The target was a PemK-like plasmid maintenance toxin from Bradyrhizobium.

Target sequence: MFIPDEPQAGMVLSYSFLWKHEQERGETSGRKDRPSLVVLIKTGIGPGRLVYVVPITHAAPSMGDVSKLGIPLSIKQRLGLDDDRSWVDVSEYNAFVWPGLDLRPVRGPAGQRGPSEQTCLYGYVPGKYLAKIREALNLYRLSQKPNVTLR

Starting binder sequence: NKKDDLDLFLRFLRVLNFLMKIVKSEENFRKVKKMKEIVIKDYKSGLIEKMDDEYDAFMKEISKSIFFDQ

All structures and changes in binding described here were computed predictions, and none was checked by measurement.

Round 1 replaced F with Y at position 12, in the binder's first helix. The variant's predicted interaction gained strength over the starting design. F12 had only grazed target K132, whereas Y12 formed a hydrogen bond with it. The added hydroxyl probably gave the lysine a polar partner while preserving the ring. This variant became the baseline, the best design so far, on which the next replacement was made.

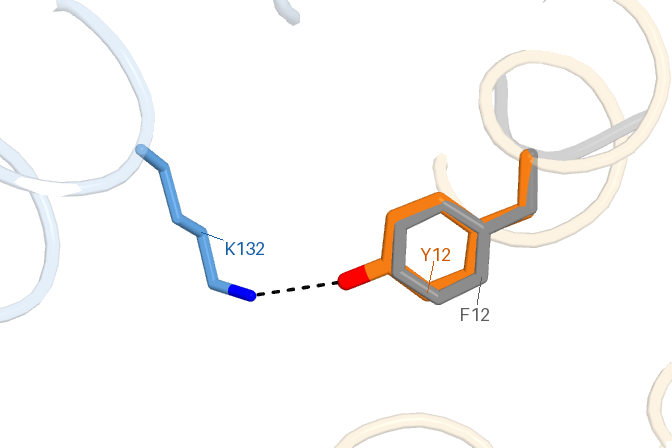
F to Y at binder position 12, with the old side chain in gray, the new one in orange and target K132 in blue. Throughout, dashed lines are the polar contacts of just the one model drawn; the description keeps to bonds found in a majority of the models.

In round 2, after F to V at position 67 in the binder's third helix, the predicted affinity was higher. F67 had rested against target N138 and L142, but the smaller V67 made no lasting contact. Binder F18 shifted its packing from target L142 to L139, and binder M59 lost its packing on target E135 and L139. These changes did not readily explain the gain. V67 was kept.

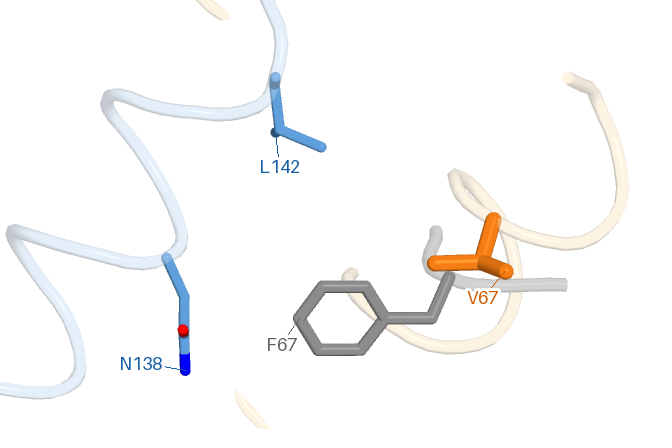
F to V at binder position 67, with target N138 and L142.

Round 3 combined K to P at position 2, K to Q at position 3 and S to Y at position 63. Once these were introduced, the design became a far weaker binder in prediction. Of the original residues, only K3 had reached the target, brushing its R85. The variant could not be placed reliably, so contacts offered no explanation. Proline might have disturbed the start of the first helix, but its effect was not isolated. The baseline stood.

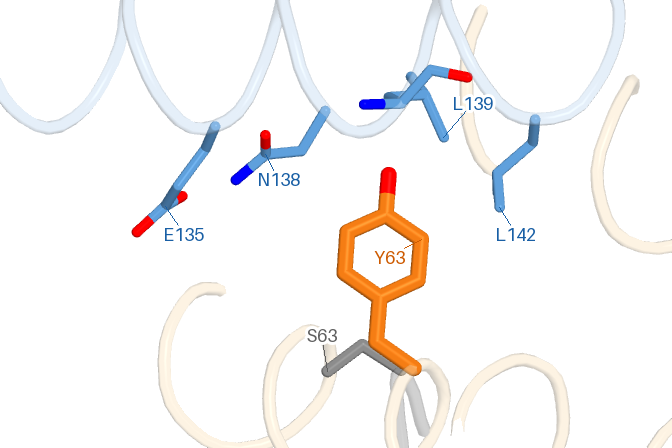
S to Y at binder position 63, laid onto the earlier pose, with target E135, N138, L139 and L142.

Round 4 brought R to L at position 11, D to G at position 56 and M to Q at position 59. The computed call was that binding was sharply down. Binder R11 had hydrogen-bonded to the backbone of target V66 and K68 and leaned on target L69. In the third helix, D56 had formed a salt bridge with target K132, and M59 had skimmed target L139. No dependable pose emerged, no single replacement could be blamed, and all were dropped.

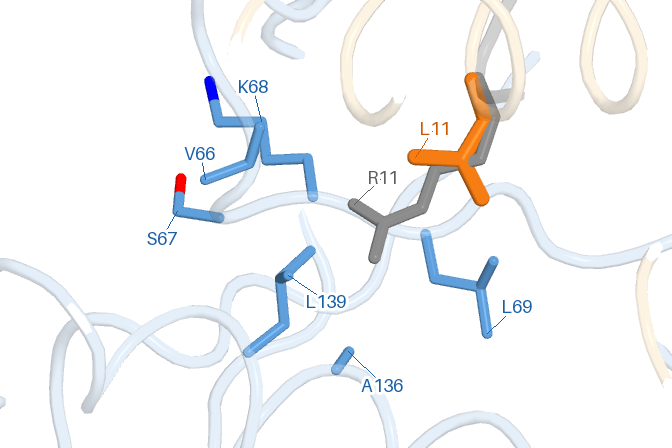
R to L at binder position 11, laid onto the earlier pose, with target residues including V66, K68 and L69.

Round 5 made three replacements in the first helix: K to Q at position 3, R to Y at position 11 and F to T at position 18. The modelled interaction gained strength over the baseline. Q3 settled against target R85, and Y11 exchanged the arginine's hydrogen bonds for packing along target V66, K68 and L69. F18 had lain against target V66, L139 and S143, while T18 only brushed target G64 and V66. Binder R14 gained packing on target G64 and D65, and binder I22 left target L142. All three were carried forward, their separate contributions unresolved.

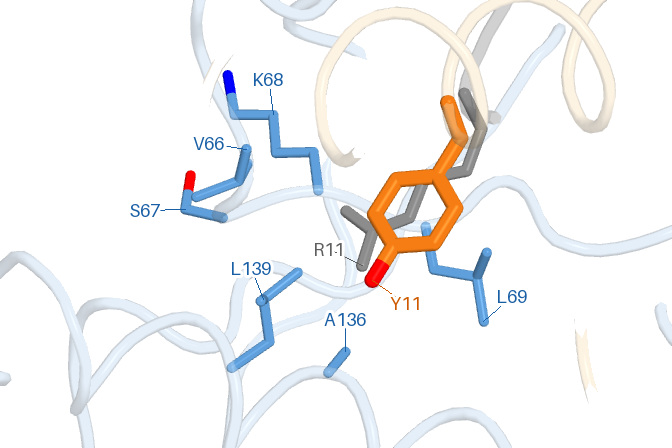
R to Y at binder position 11, with target residues including V66, K68 and L69.

In round 6, after S to Y at position 63 alone, the expected affinity was higher. The serine had made no stable contact, but the tyrosine reached from the third helix to target N138 and L142, and binder I22 now met target L142 and S143. The ring plausibly covered a partly nonpolar surface beyond serine's reach. Y63 joined the baseline, showing that a replacement from a losing combination could still be useful.

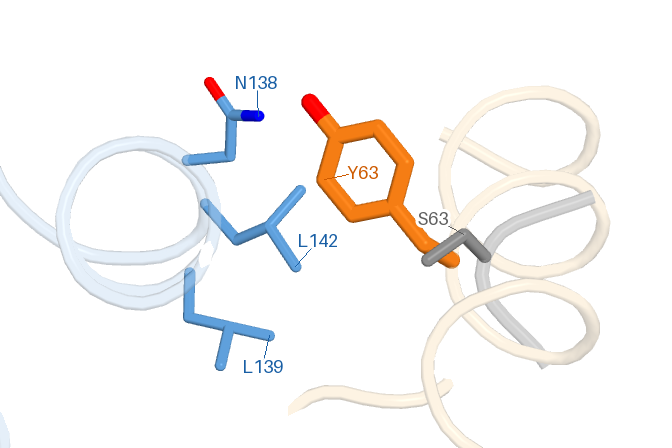
S to Y at binder position 63, with target N138, L139 and L142.

Once M to I at position 59 was introduced in round 7, the design was predicted to bind much more weakly. M59 had by now settled against target E135 and L139, and I59 held neither. Binder Y11, V15 and I22 also lost packing, despite new salt bridges from binder D53 to target K128 and binder K60 to target E135. In this background, the long, flexible methionine seemed to fit better than a branched residue, and it stayed.

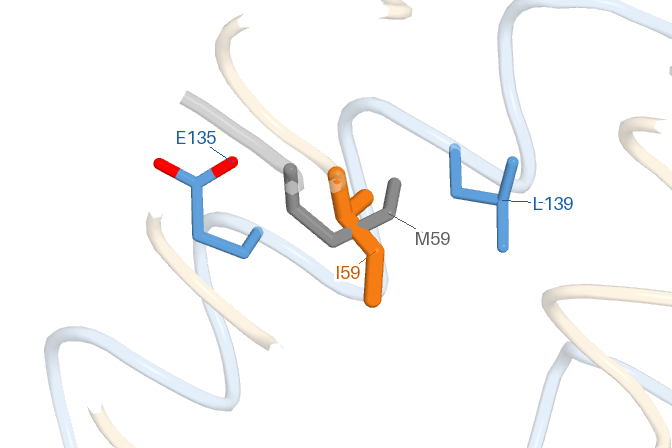
M to I at binder position 59, with target E135 and L139.

Round 8 combined I to W at position 22, Y to L at position 55 and D to Y at position 56. The prediction put binding far down. The replacements affected I22's packing on target L142 and S143, Y55's light touch on target E135 and L139, and D56's salt bridge to target K132. The new rings might have crowded the interface, but without a trustworthy pose the cause remained open. None was kept.

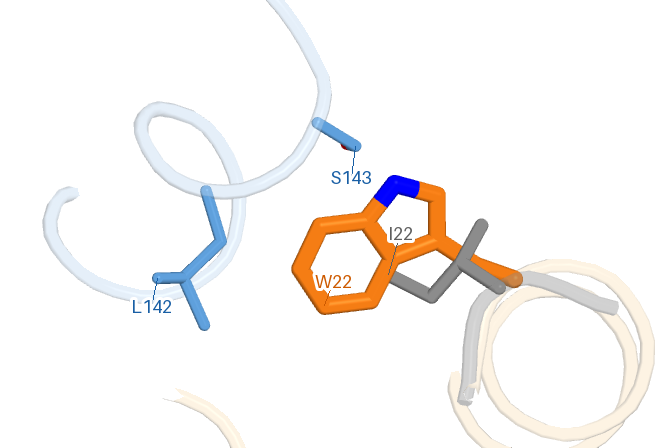
I to W at binder position 22, with target L142 and S143.

Round 9 tried Y to W at position 55, in the third helix. The computed interaction lost strength against the baseline. W55 made a hydrogen bond to target E135, which the tyrosine had scarcely reached. However, binder V15 lost target V66, and binder I22 lost target L142 and S143. The local gain apparently did not repay the lost packing along the first helix, and the baseline was unchanged.

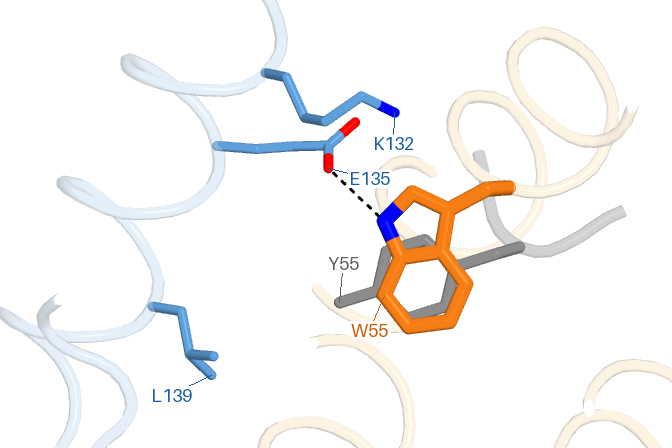
Y to W at binder position 55, with target K132, E135 and L139.

In round 10, after L to K at position 6, the predicted affinity was about the same. Neither side chain engaged the target from this first-helix site, which probably explained why a new charge mattered so little. L6 was retained.

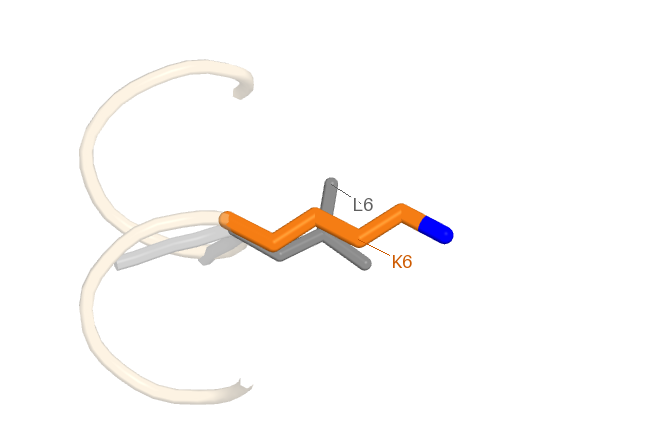
L to K at binder position 6, with no target residue near enough to be drawn.

Once Y to R at position 11 was introduced in round 11, the modelled binder became far weaker. Arginine recovered its hydrogen bonds to the backbone of target V66 and K68, but the tyrosine's packing on that lysine disappeared and the pose shifted. Binder R14 lost its packing on target D65 and its hydrogen bond to the target K68 backbone. This reversal isolated the value of Y11, whose ring perhaps held the helix where its neighbours could also engage. Y11 stayed.

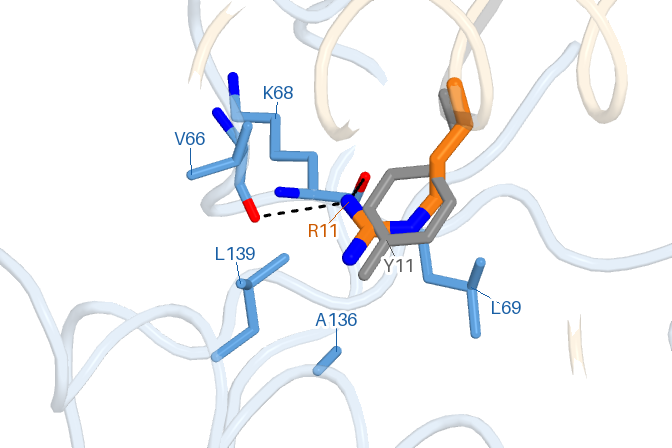
Y to R at binder position 11, with target residues including V66, K68 and L69.

Round 12 tried Y to T at position 11, and the computed verdict was that binding was steeply down. Threonine hardly reached target K68 and L69, where the ring had rested. Binder R14 again lost its bond to the target K68 backbone, and binder V15 left target V66. Neither a short polar side chain nor a long charged one seemed able to supply the ring's broad surface, and Y11 was kept.

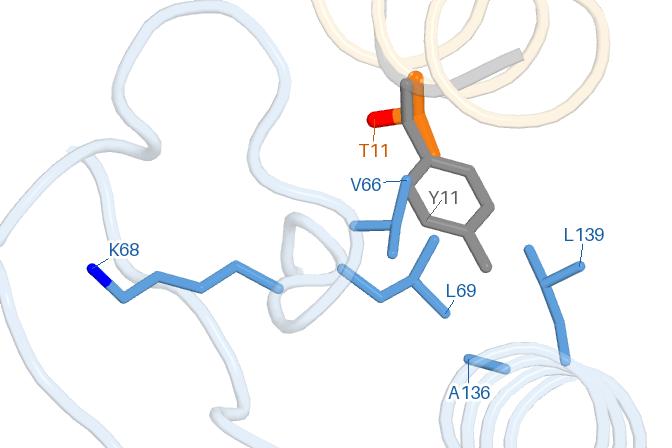
Y to T at binder position 11, with target residues including V66, K68 and L69.

Round 13 changed D to A at position 56. The predicted interaction roughly kept the strength of the baseline. Alanine gave up the salt bridge to target K132 but also removed a negative charge beside target E135, while binder D53 paired with target K128. These effects may have cancelled. D56 remained.

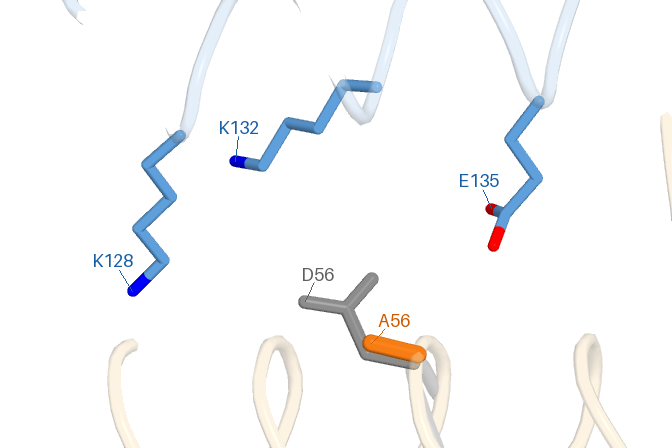
D to A at binder position 56, with target K128, K132 and E135.

In round 14, after R to K at position 14 in the first helix, the computed affinity was lower. Arginine had lain along target loop residues P61, G64 and D65 and hydrogen-bonded to the backbone of target D65 and K68. Lysine bonded only to the target S62 backbone. Since the charge was conserved, the loop probably favored arginine's flat guanidinium group, which can donate hydrogen bonds in several directions. R14 was retained.

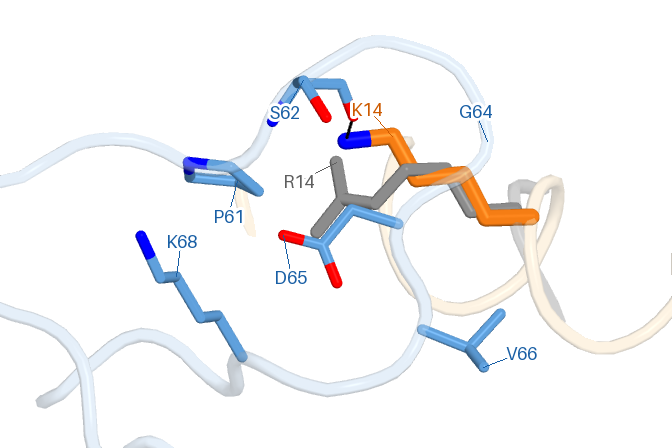
R to K at binder position 14, with target P61, S62, G64, D65, V66 and K68.

Round 15 combined E to K at position 26, D to L at position 42 and Y to W at position 55. Once they were introduced, the design became a tighter binder in prediction. W55 again hydrogen-bonded to target E135, while positions 26 and 42, in the second helix, had no persistent target contact before or after. Because W55 alone had done worse on the same baseline, one or both second-helix replacements evidently mattered, perhaps through the binder's fold or overall charge. The contacts did not show how. All three entered the baseline.

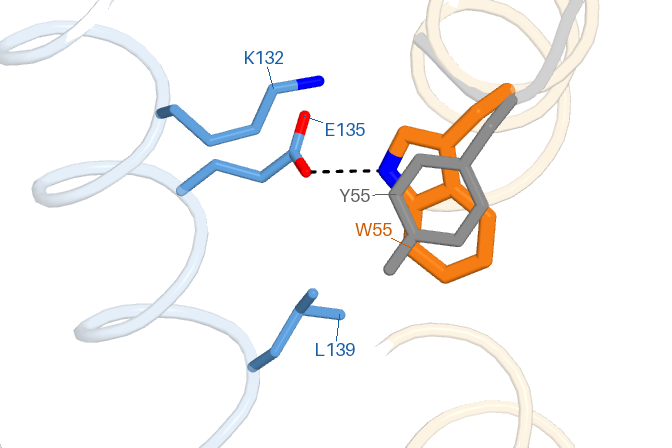
Y to W at binder position 55, with target K132, E135 and L139.

Round 16 brought M to Q at position 35, M to I at position 59 and S to L at position 65. The call was that predicted binding was essentially flat. Binder positions 35 and 65 stayed clear of the target. Unlike in round 7, I59 preserved the packing on target E135 and L139, although binder V15, T18 and I22 lost some of theirs. Isoleucine's cost thus appeared to depend on the surrounding sequence. The set was not adopted.

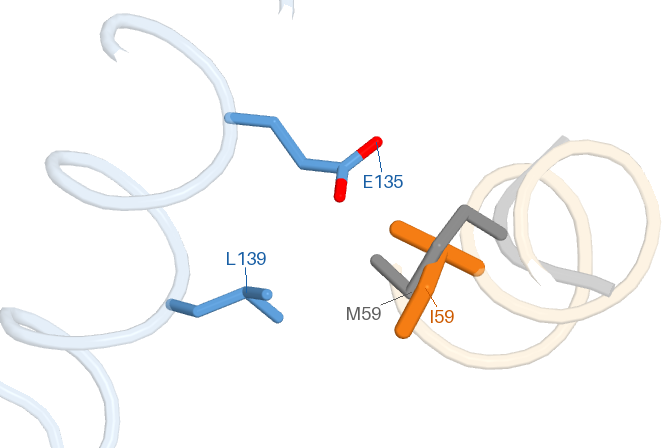
M to I at binder position 59, with target E135 and L139.

Round 17 changed D to E at position 52, in the third helix. The modelled interaction lost much of its strength against the baseline. D52 had formed a salt bridge with target K132, whereas E52 merely lay against it. Binder Y12 lost its hydrogen bond to the same lysine, and binder V15 and I22 lost packing. The extra methylene probably upset a closely spaced polar arrangement, and D52 stayed.

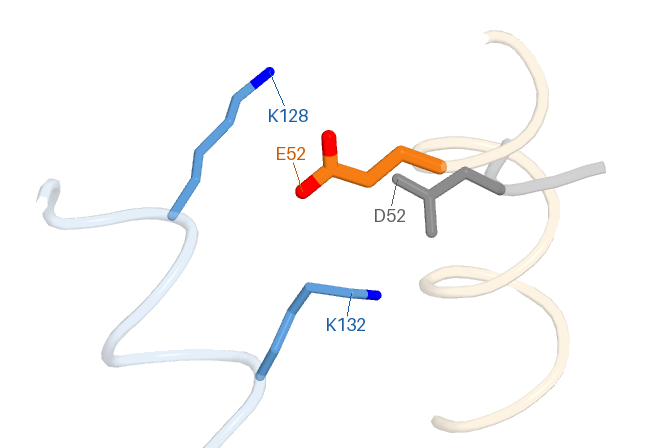
D to E at binder position 52, with target K128 and K132.

In round 18, after K to P at position 2, L to I at position 13 and M to I at position 59, the expected affinity was lower. Binder positions 2 and 13 had no regular target partner in either form, and I59 still met target E135 and L139. Binder Y11 lost its packing on target K68, as did binder I22 on target S143. The decline could not be assigned to one replacement, and all were discarded.

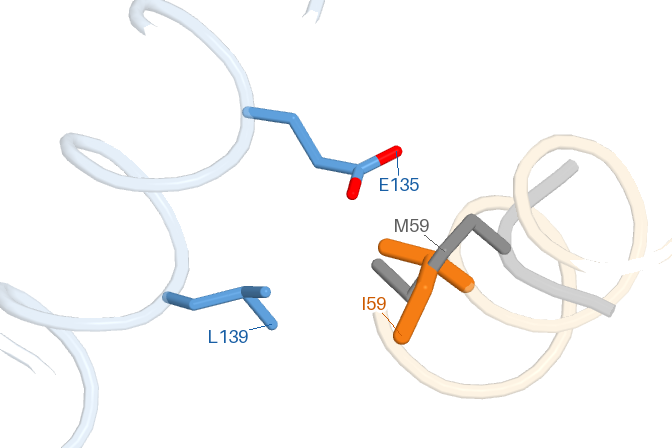
M to I at binder position 59, with target E135 and L139.

Once I to V at position 62 was introduced in round 19, the design became a much weaker binder by computation. Neither residue held the target directly, yet binder V15 lost target V66, binder I22 lost target S143, and binder D56 lost its salt bridge to target K132. Binder L19 newly met target L139. The missing methyl group may have altered how the binder's helices packed together. I62 was kept.

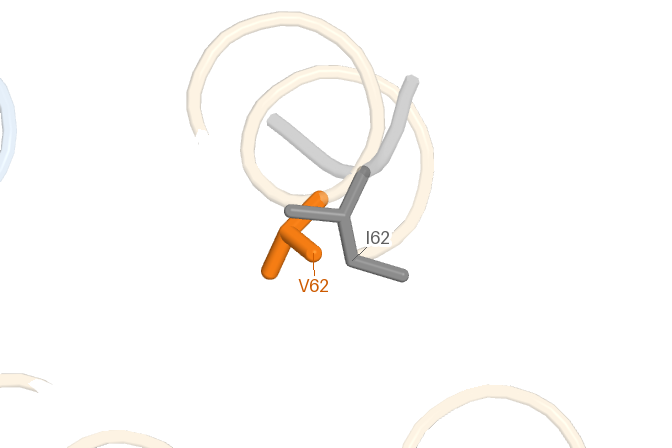
I to V at binder position 62, with no target residue near enough to be drawn.

The best design overall came from round 15. It was predicted to bind far better than the starting design, and its interface was modelled with confidence.

Final binder sequence: NKQDDLDLFLYYLRVLNTLMKIVKSKENFRKVKKMKEIVIKLYKSGLIEKMDDEWDAFMKEIYKSIVFDQ

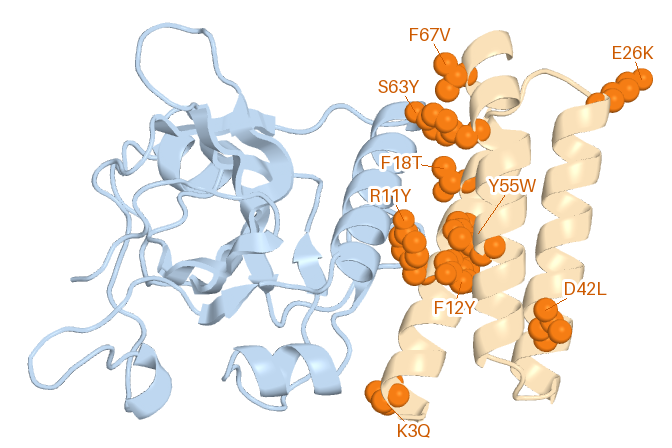
The whole final complex, with the target in pale blue, the binder in pale orange and the side chains that differ from the start as orange spheres.

The predictions favored a binder that engaged this target through its first and third helices. In the first, they favored an aromatic Y11 against target K68 and L69, a hydroxyl-bearing Y12 for target K132, and R14 along the target loop from P61 to D65. Binder Q3 and D7 met target R85, and binder D4 met target P72 and L73. Binder V15, T18 and I22 supplied compact side chains across target V66, L139, L142 and S143. None of these supporting positions was tested alone.

In the third helix, the predictions favored a short, acidic D52 for target K132, a flexible M59 against target E135 and L139, and an aromatic Y63 over target N138 and L142. They preferred V to F at binder position 67, tolerated alanine at 56, and favored W55 only alongside binder K26 and L42. They argued against removing the ring at binder position 11, and against assuming that conservative replacements were safe: R to K at position 14, D to E at position 52, M to I at position 59 and I to V at position 62 each lowered predicted binding when made alone.